Tuning an antibody against an actinomycete transcriptional regulator

The target is a transcriptional regulator from Actinomycetes, or possibly one domain of it. The site is a surface of helices and loops, rich in acidic side chains with hydrophobic ones among them, and the binder is an antibody Fv. All structures and binding outcomes here are computed predictions, not laboratory measurements.

Target sequence: MKPQTAAKKLNIYLPATPQEFQDSTVSHDEFVALQSDPPQWLQDLRREGPHPRPEVARKLGITITALKANDMDKPLTTADIKALLENQPEWLRSARSSLAENRPGAGTDES

Starting antibody: VH: QVQLVQSGAEVKKPGASVKVSCKAFGYTFTTYSIHWVRQAPGQGLEWVGWINPNRGATNYAQKFQGRVTMTRDTSISTAYMELSRLRSDDTAVYYCARDLAFRGYFDIWGQGTMVTVSS VL: DIQMTQSPSSVSASVGDRVTIACRASESIRSYLNWYQQRPGKAPQLLIYAASKLHSGVPSRFSGSGSGTDFTLTINSLQPEDFATYYCQQNYSLPPTFGGGTKLEIK

The two are predicted to dock like this:
């Protein structure tokens, strides 16, 4: 598979991977090895970032559309995300409230 | 037994080329990239380049660009390094070493191939 | 290219001694540092990866520490088979680069 596809399936930010990974076609056996016994760089990248757009959105509790609308459509580290969640700007509080209200079960009589 | 077995020592004149082989045993050849590292007599280790055996992607150290070619034959689990326009300062032991799925460390090394370049 | 500087270039020690070997990177490599042992006439062998993780089968008398730019390899209770040359190597960026080596000799 292409490195772009492998990075997407691994939920990692491709430009922050080792150059050999970026320059290589990833075989099925290599991909299985990466998943079953992650190398240190993969463990670090998943833990610390920088994270790809879908992972940033998920960790912030917002949509990708909300990221784009607020000029935050960029790779963020876990530290960046933690800082944003600890001292939330108005746009982030609003975007998080909007997503939470749209979740299945949100605002039901069970609540 | 997991091992890398390299071709035998070679003596070359300046201006010639050398092709060193590295045959893999006991593991899935296509799961590991092969790196080439050389060591001049009494000196340290110098990275030459790598090849990913899947589609033959390569990367060469800048000082070898244009003089080195790395290839492989997956049907016989063998990697090759060819160095052309040899000079006396290319005299070294050439090692192949494997790296599992882009980990960046070399857990198994070949025994080394001495290449001597003398006039 | 990231330059790796090892010190000392050589050290004499006796069996049972504790030895430390230093490796410094020209810029931060986080913990992406490996250590190799090379016995005379032999290929290098992996000792430590990710700065501090022992490779399978490596005796516990070997340990690694450090992050960023400064790293150490420690050998506790030196054994006769430990007299060799030791190399650090960074795998933070291409090209991977090695330290100049530290030769550990019997006193």
């Amino acid at each position: 598979m292409k490195p772009q596809t492998a990075a997407k399936k691994l939920n990692i930010y491709l430009p922050a991977t080792p150059q050999e990974f970026q320059d290589s076609t990833v075989s099925h056996d290599e991909f299985v090895a990466l998943q079953s016994d992650p190398p240190q760089w993969l463990q670090d990248l998943r833990r610390e970032g920088p994270h790809p757009r879908p992972e940033v959105a998920r960790k912030l509790g917002i949509t990708i559309t909300a990221l784009k609308a607020n000029d935050m459509d960029k790779p963020l580290t876990t530290a960046d995300i933690k800082a944003l969640l600890e001292n939330q700007p108005e746009w982030l509080r609003s975007a998080r409230s909007s997503l939470a209200e749209n979740r299945p079960g949100a605002g039901t009589d069970e609540s | 037994q997991v091992q890398l077995v390299q071709s035998g020592a070679e003596v070359k004149k300046p201006g010639a080329s050398v092709k060193v082989s590295c045959k893999a045993f006991g593991y899935t050849f296509t799961t590991y990239s092969i790196h080439w590292v050389r060591q001049a007599p009494g000196q340290g280790l110098e990275w030459v380049g790598w090849i990913n055996p899947n589609r033959g992607a390569t990367n060469y150290a800048q000082k070898f660009q244009g003089r080195v070619t790395m290839t492989r034959d997956t049907s016989i689990s063998t990697a090759y390094m060819e160095l052309s326009r040899l000079r006396s300062d290319d005299t070294a032991v050439y090692y192949c070493a494997r790296d599992l799925a882009f980990r960046g460390y070399f857990d198994i090394w070949g025994q080394g191939t001495m290449v001597t370049v003398s006039s | 290219d990231i330059q790796m500087t090892q010190s000392p270039s050589s050290v004499s020690a006796s069996v049972g001694d504790r030895v430390t070997i230093a490796c410094r990177a020209s810029e931060s490599i986080r913990s992406y540092l490996n250590w190799y042992q090379q016995r005379p006439g032999k290929a290098p062998q992996l000792l430590i990866y990710a700065a501090s993780k022992l490779h399978s089968g490596v005796p516990s008398r070997f340990s690694g520490s450090g992050s960023g730019t400064d790293f150490t390899l420690t050998i506790n209770s030196l054994q006769p088979e430990d007299f060799a040359t030791y190399y650090c190597q960074q795998n933070y960026s291409l090209p991977p680069t090695f330290g100049g080596g530290t030769k550990l000799e019997i006193k």

Residues are numbered sequentially along each chain, not by an antibody scheme. Each variant is built on and compared with the reference, the best design so far, which at first is the starting antibody.

What does heavy-chain T30Y do? This CDR-H1 threonine only grazes the target's S27, D29 and E30. The mutation is computed to be unfavorable. The variant has no reliable modelled pose, so contacts cannot explain the result.

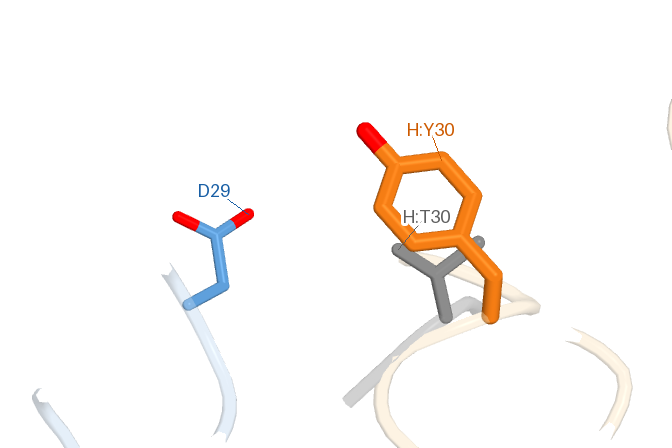
Heavy-chain T30Y near target D29, with the old side chain in gray, the new one in orange and the target in blue. These views use one predicted model apiece and draw its polar contacts as dashes; the text counts only contacts that most of the models share.

How does heavy-chain R103V + light-chain L94Q fare? The CDR-H3 arginine forms a salt bridge with target D37, hydrogen bonds to its backbone and rests against P39, while the CDR-L3 leucine contacts target Q19. The pair is predicted to be deleterious, and its placement is uncertain. Valine cannot form the salt bridge, a plausible cost, though this variant does not separate the two mutations.

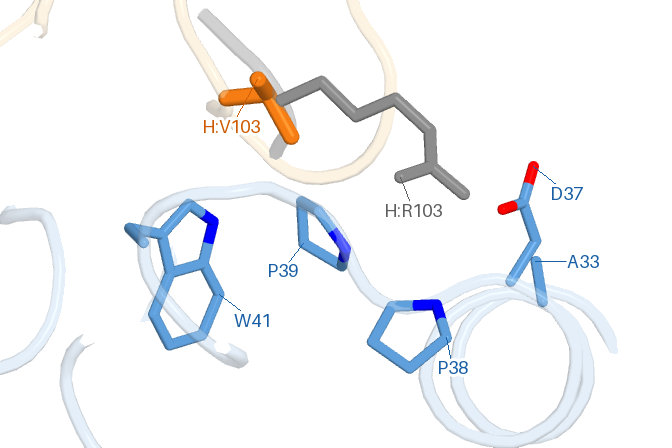
Heavy-chain R103V laid onto the reference pose, near target D37, P39 and W41.

What about heavy-chain T28W, at a CDR-H1 threonine that just brushes target D29? The prediction is deleterious. Tryptophan is much larger and more hydrophobic than threonine, but with no dependable structure the cause remains open.

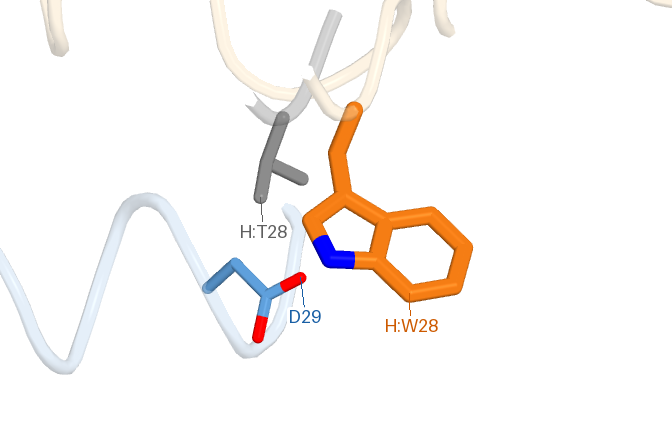
Heavy-chain T28W beside target D29.

Can one ring replace another in light-chain Y32H? The CDR-L1 tyrosine lies against target W41 and hydrogen bonds to D44. Histidine is computed to be unfavorable here. Its contacts are unresolved, but the shorter side chain may be unable to reach both partners.

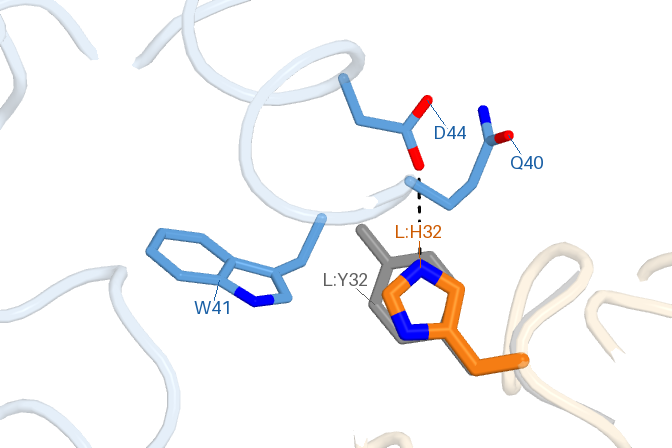
Light-chain Y32H with target Q40, W41 and D44.

What happens with heavy-chain R103N + light-chain Y32R? This replaces both the arginine paired with target D37 and the tyrosine at target W41 and D44. Together the mutations are predicted to be deleterious, and no clear binding geometry emerges. A new arginine on the light chain apparently does not make up for the salt bridge and aromatic ring given away.

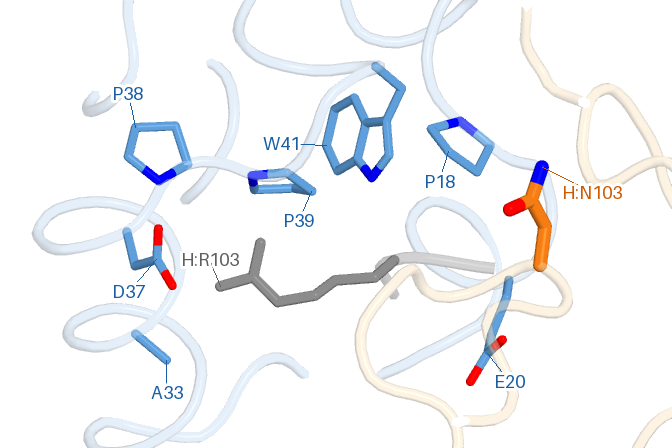
Heavy-chain R103N overlaid on the reference pose, with target residues including D37, P39 and W41.

How does a proline do, as heavy-chain T30P? The threonine it replaces makes only glancing contact with target S27, D29 and E30. This variant is computed to be unfavorable and cannot be placed with confidence. Since tyrosine and proline both lose ground, threonine may help shape the loop, although the contacts do not show this.

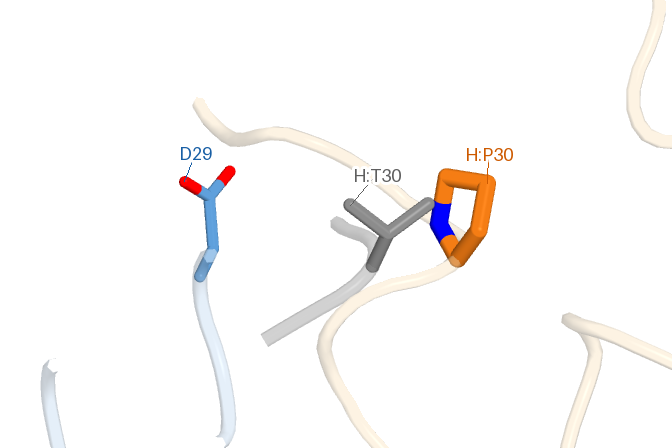
Heavy-chain P30 in place of T30, near target D29.

What is the effect of light-chain A50E, where a CDR-L2 alanine sits against target Q40? Glutamate is predicted to be deleterious. There is no trustworthy pose to inspect, but extra bulk and a negative charge could both be awkward against an acidic site.

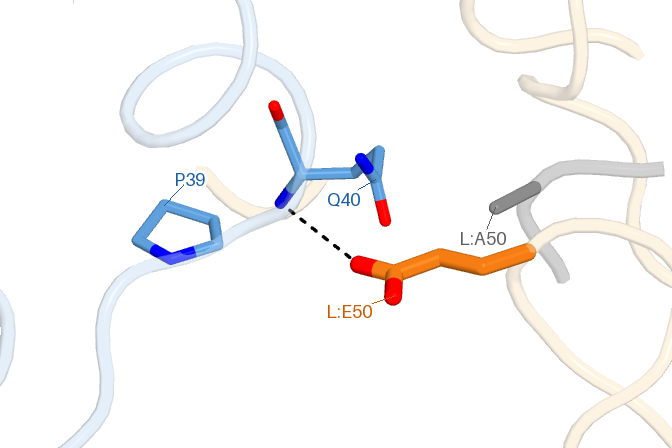
Light-chain A50E next to target P39 and Q40.

What if CDR-H3 takes heavy-chain F102I + R103W? The phenylalanine nestles among target E20, F21, S24, V26, E30 and L34, with a backbone hydrogen bond to W41, and the arginine pairs with target D37. The combination is computed to be unfavorable, with an ill-defined pose. Isoleucine may fill the space less well, and tryptophan lacks the charge, so either could be responsible.

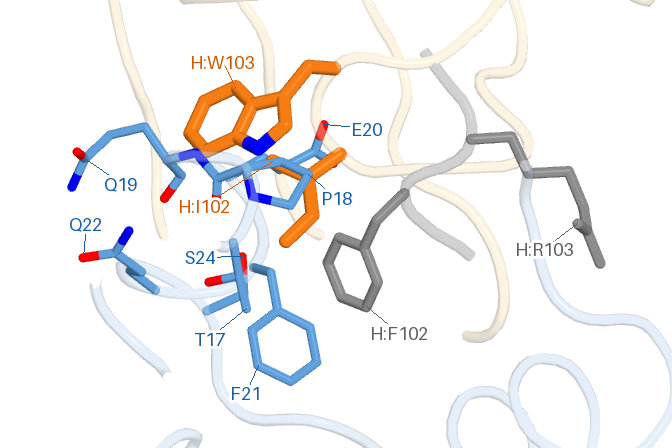
Heavy-chain F102I + R103W laid onto the reference pose, with target residues including E20, F21 and S24.

And heavy-chain F102I + R103Y? The same phenylalanine beside target F21 and V26 and the same arginine at target D37 are replaced. This pair is also predicted to be deleterious, again without a settled structure. Neither aromatic residue at position 103 appears to compensate for what the original pair provides.

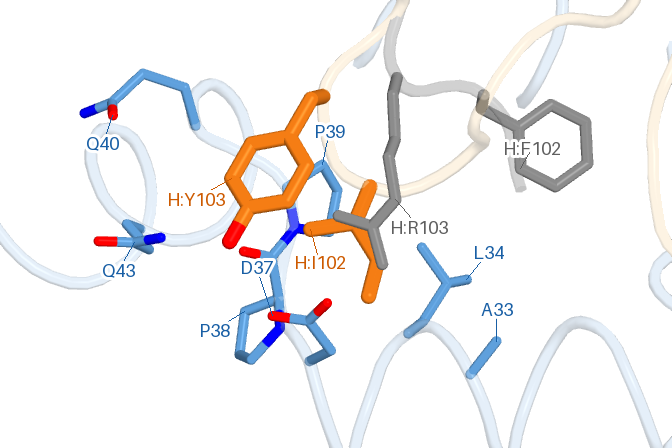
Heavy-chain F102I + R103Y laid onto the reference pose, with target residues including L34, D37 and P39.

Where does heavy-chain H35Y + R103A land? The CDR-H1 histidine scarcely reaches target E20, whereas the arginine engages target D37 and P39. The computed effect is unfavorable, and the new contacts are uncertain. Losing the long, charged side chain is a likely cost, but the tyrosine could contribute too.

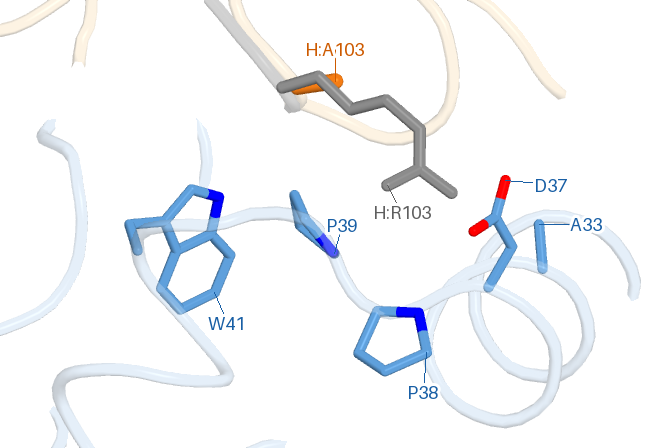
Heavy-chain R103A near target A33, D37 and P39.

What does heavy-chain R103Q do by itself? Only the arginine at target D37 and P39 changes. Glutamine is predicted to be deleterious. Although the pose is unreliable, this variant isolates the position and suggests that a neutral hydrogen-bond donor cannot replace arginine's charge and reach. That fits every variant that removes this arginine.

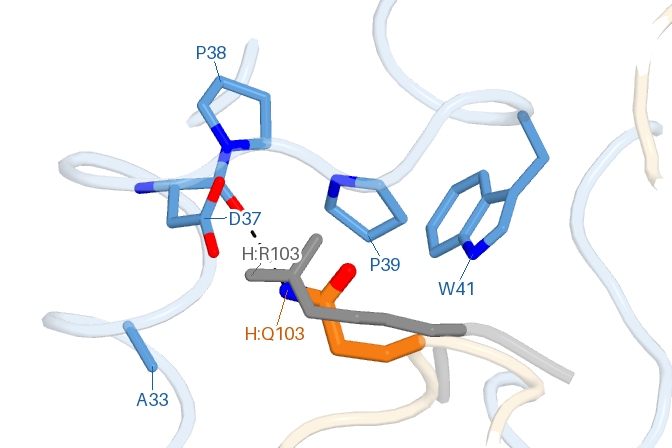
Heavy-chain R103Q near target A33, D37 and P39.

Does one methyl group matter in heavy-chain T31S? This CDR-H1 threonine lightly touches target D29, E30 and A33. The mutation is computed to be strongly favorable, and the variant becomes the reference. Serine packs against target D29, hydrogen bonds to it and makes a backbone hydrogen bond with S27. Next door, heavy-chain Y32 settles onto target D29 and E30. Removing the methyl probably lets the loop sit closer to the target. There is a trade: heavy-chain N52 and N54 lose their hydrogen bonds to target E30, and heavy-chain F102 loses its packing against target L34.

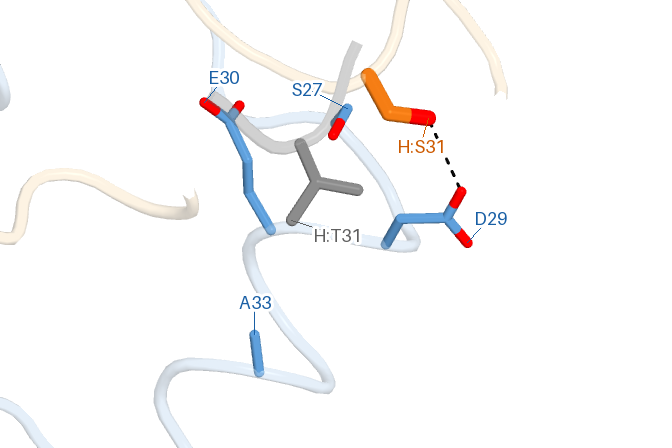
Heavy-chain T31S with target S27, D29, E30 and A33.

What comes of adding heavy-chain R55D + light-chain P96Y? The CDR-H2 arginine leans on target T25, and the CDR-L3 proline has no consistent target contact. The pair is predicted to be beneficial, and both mutations enter the reference. Aspartate lies against target S24 and T25 and hydrogen bonds to the backbone and side chain of T25, while tyrosine hydrogen bonds to target E20. Heavy-chain A57 gains packing against target S24 as heavy-chain F102 loses it, and heavy-chain Y32 gives up its recent contacts. A short hydrogen-bond acceptor seems well suited to this target loop, but either mutation could account for the gain.

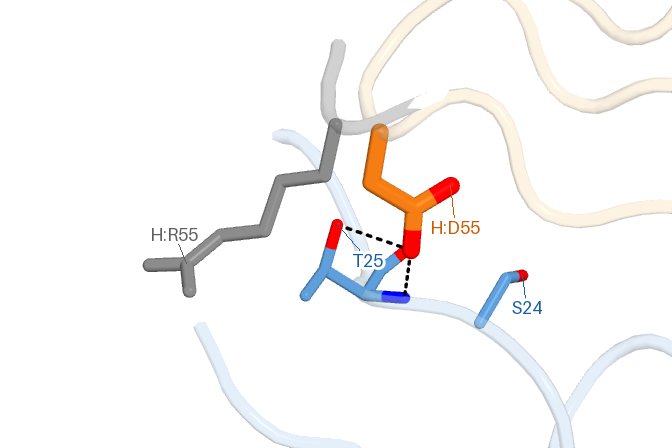
Heavy-chain R55D beside target S24 and T25.

How does the interface respond to light-chain Y32G? In the reference, this tyrosine contacts target Q40, W41 and D44 and hydrogen bonds to D44. Glycine is predicted to be strongly deleterious. It keeps no stable contact with the target. Taken with the histidine variant, this suggests that the target helix here needs a full-sized ring with a polar tip.

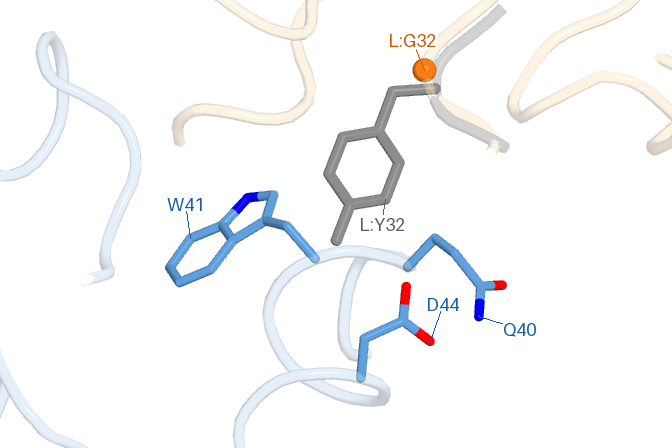
Light-chain Y32G with target Q40, W41 and D44.

What about light-chain Y96F, which removes the hydroxyl that bonds to target E20? The change is predicted to be neutral, so the reference keeps tyrosine. Phenylalanine only skims E20, while heavy-chain N59 gains a hydrogen bond to target D23. Either the tyrosine's bond is worth little or the new one offsets its loss.

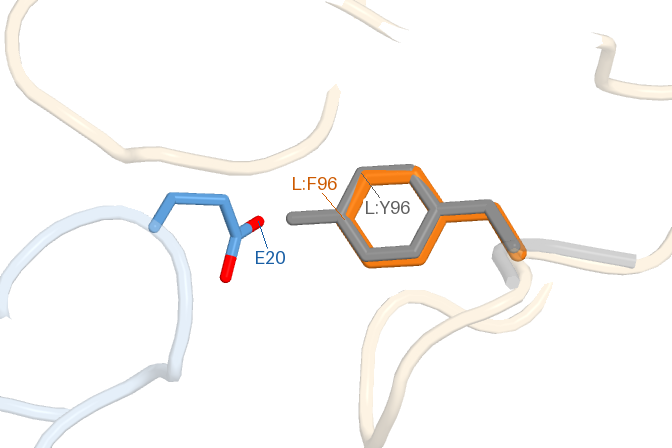
Light-chain Y96F near target E20.

How does light-chain Y96H compare, replacing that same tyrosine at target E20? Histidine is computed to be favorable and is carried into the reference. It preserves the hydrogen bond to E20, heavy-chain N54 now packs against target S27, and heavy-chain N59 bonds to target D23. That last bond also appears with phenylalanine, so it is unlikely to be the whole explanation. A smaller polar ring may allow it while still holding E20.

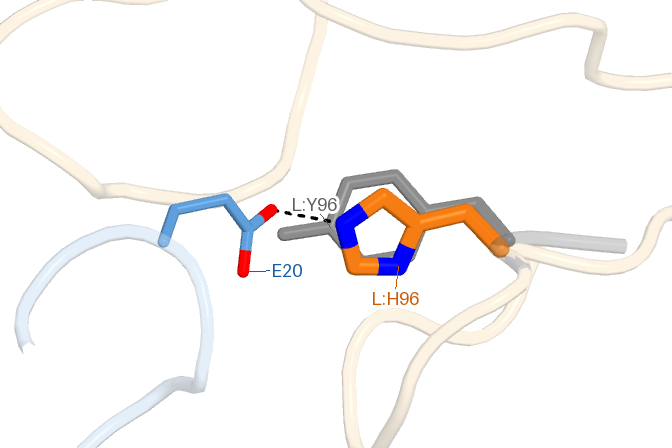
Light-chain Y96H near target E20.

What does light-chain L94Q do alone? The leucine now rests against target Q19 and E20. The predicted effect is neutral, and leucine stays. Glutamine retains the packing and adds a hydrogen bond to E20, and heavy-chain D99 no longer sits close to that like charge. The contacts do not explain why this brings no gain. The result does hint that heavy-chain R103V was the costly half of the earlier pair, though the reference has changed since.

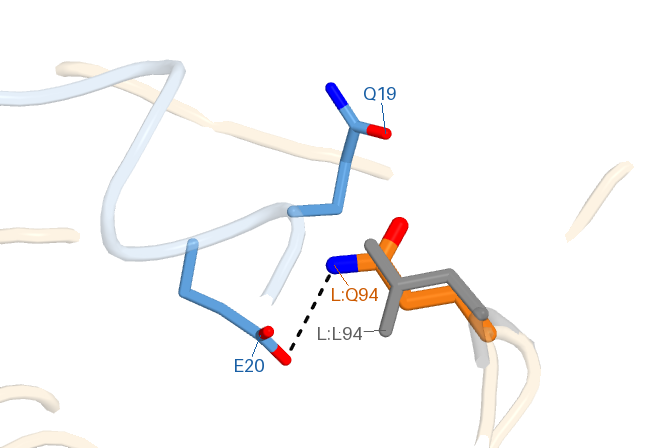
Light-chain L94Q with target Q19 and E20.

The best design overall differs from the start by heavy-chain T31S + R55D and light-chain P96H. Together these are computed to be strongly favorable, and the interface is modelled with confidence.

Its sequence: VH: QVQLVQSGAEVKKPGASVKVSCKAFGYTFTSYSIHWVRQAPGQGLEWVGWINPNDGATNYAQKFQGRVTMTRDTSISTAYMELSRLRSDDTAVYYCARDLAFRGYFDIWGQGTMVTVSS VL: DIQMTQSPSSVSASVGDRVTIACRASESIRSYLNWYQQRPGKAPQLLIYAASKLHSGVPSRFSGSGSGTDFTLTINSLQPEDFATYYCQQNYSLPHTFGGGTKLEIK

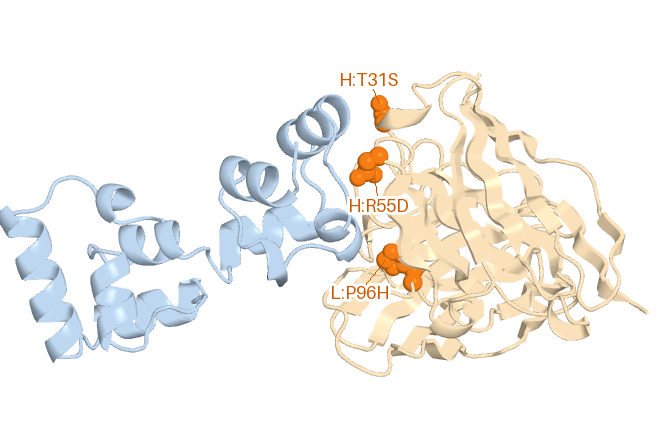
The whole final complex, with the target in pale blue, the antibody in pale orange and side chains that differ from the start as orange spheres.

The predictions favor an interface built around CDR-H3 and CDR-L1. Heavy-chain position 103 calls for arginine's long, positive side chain at target D37, and light-chain position 32 for tyrosine against target Q40, W41 and D44. Heavy-chain F102 supplies a ring beside target F21 and V26, though it is never varied alone.

Around that core, they favor compact polar residues: serine at heavy-chain 31 for target S27 and D29, and histidine at light-chain 96 for target E20. Aspartate at heavy-chain 55 fits target S24 and T25, although its separate contribution is unknown. Light-chain 94 accepts leucine or glutamine. The changes to avoid, by these predictions, are removing the CDR-H3 arginine, shrinking the CDR-L1 tyrosine, putting glutamate at light-chain 50, and placing large aromatics at heavy-chain 28 or 30 or proline at heavy-chain 30.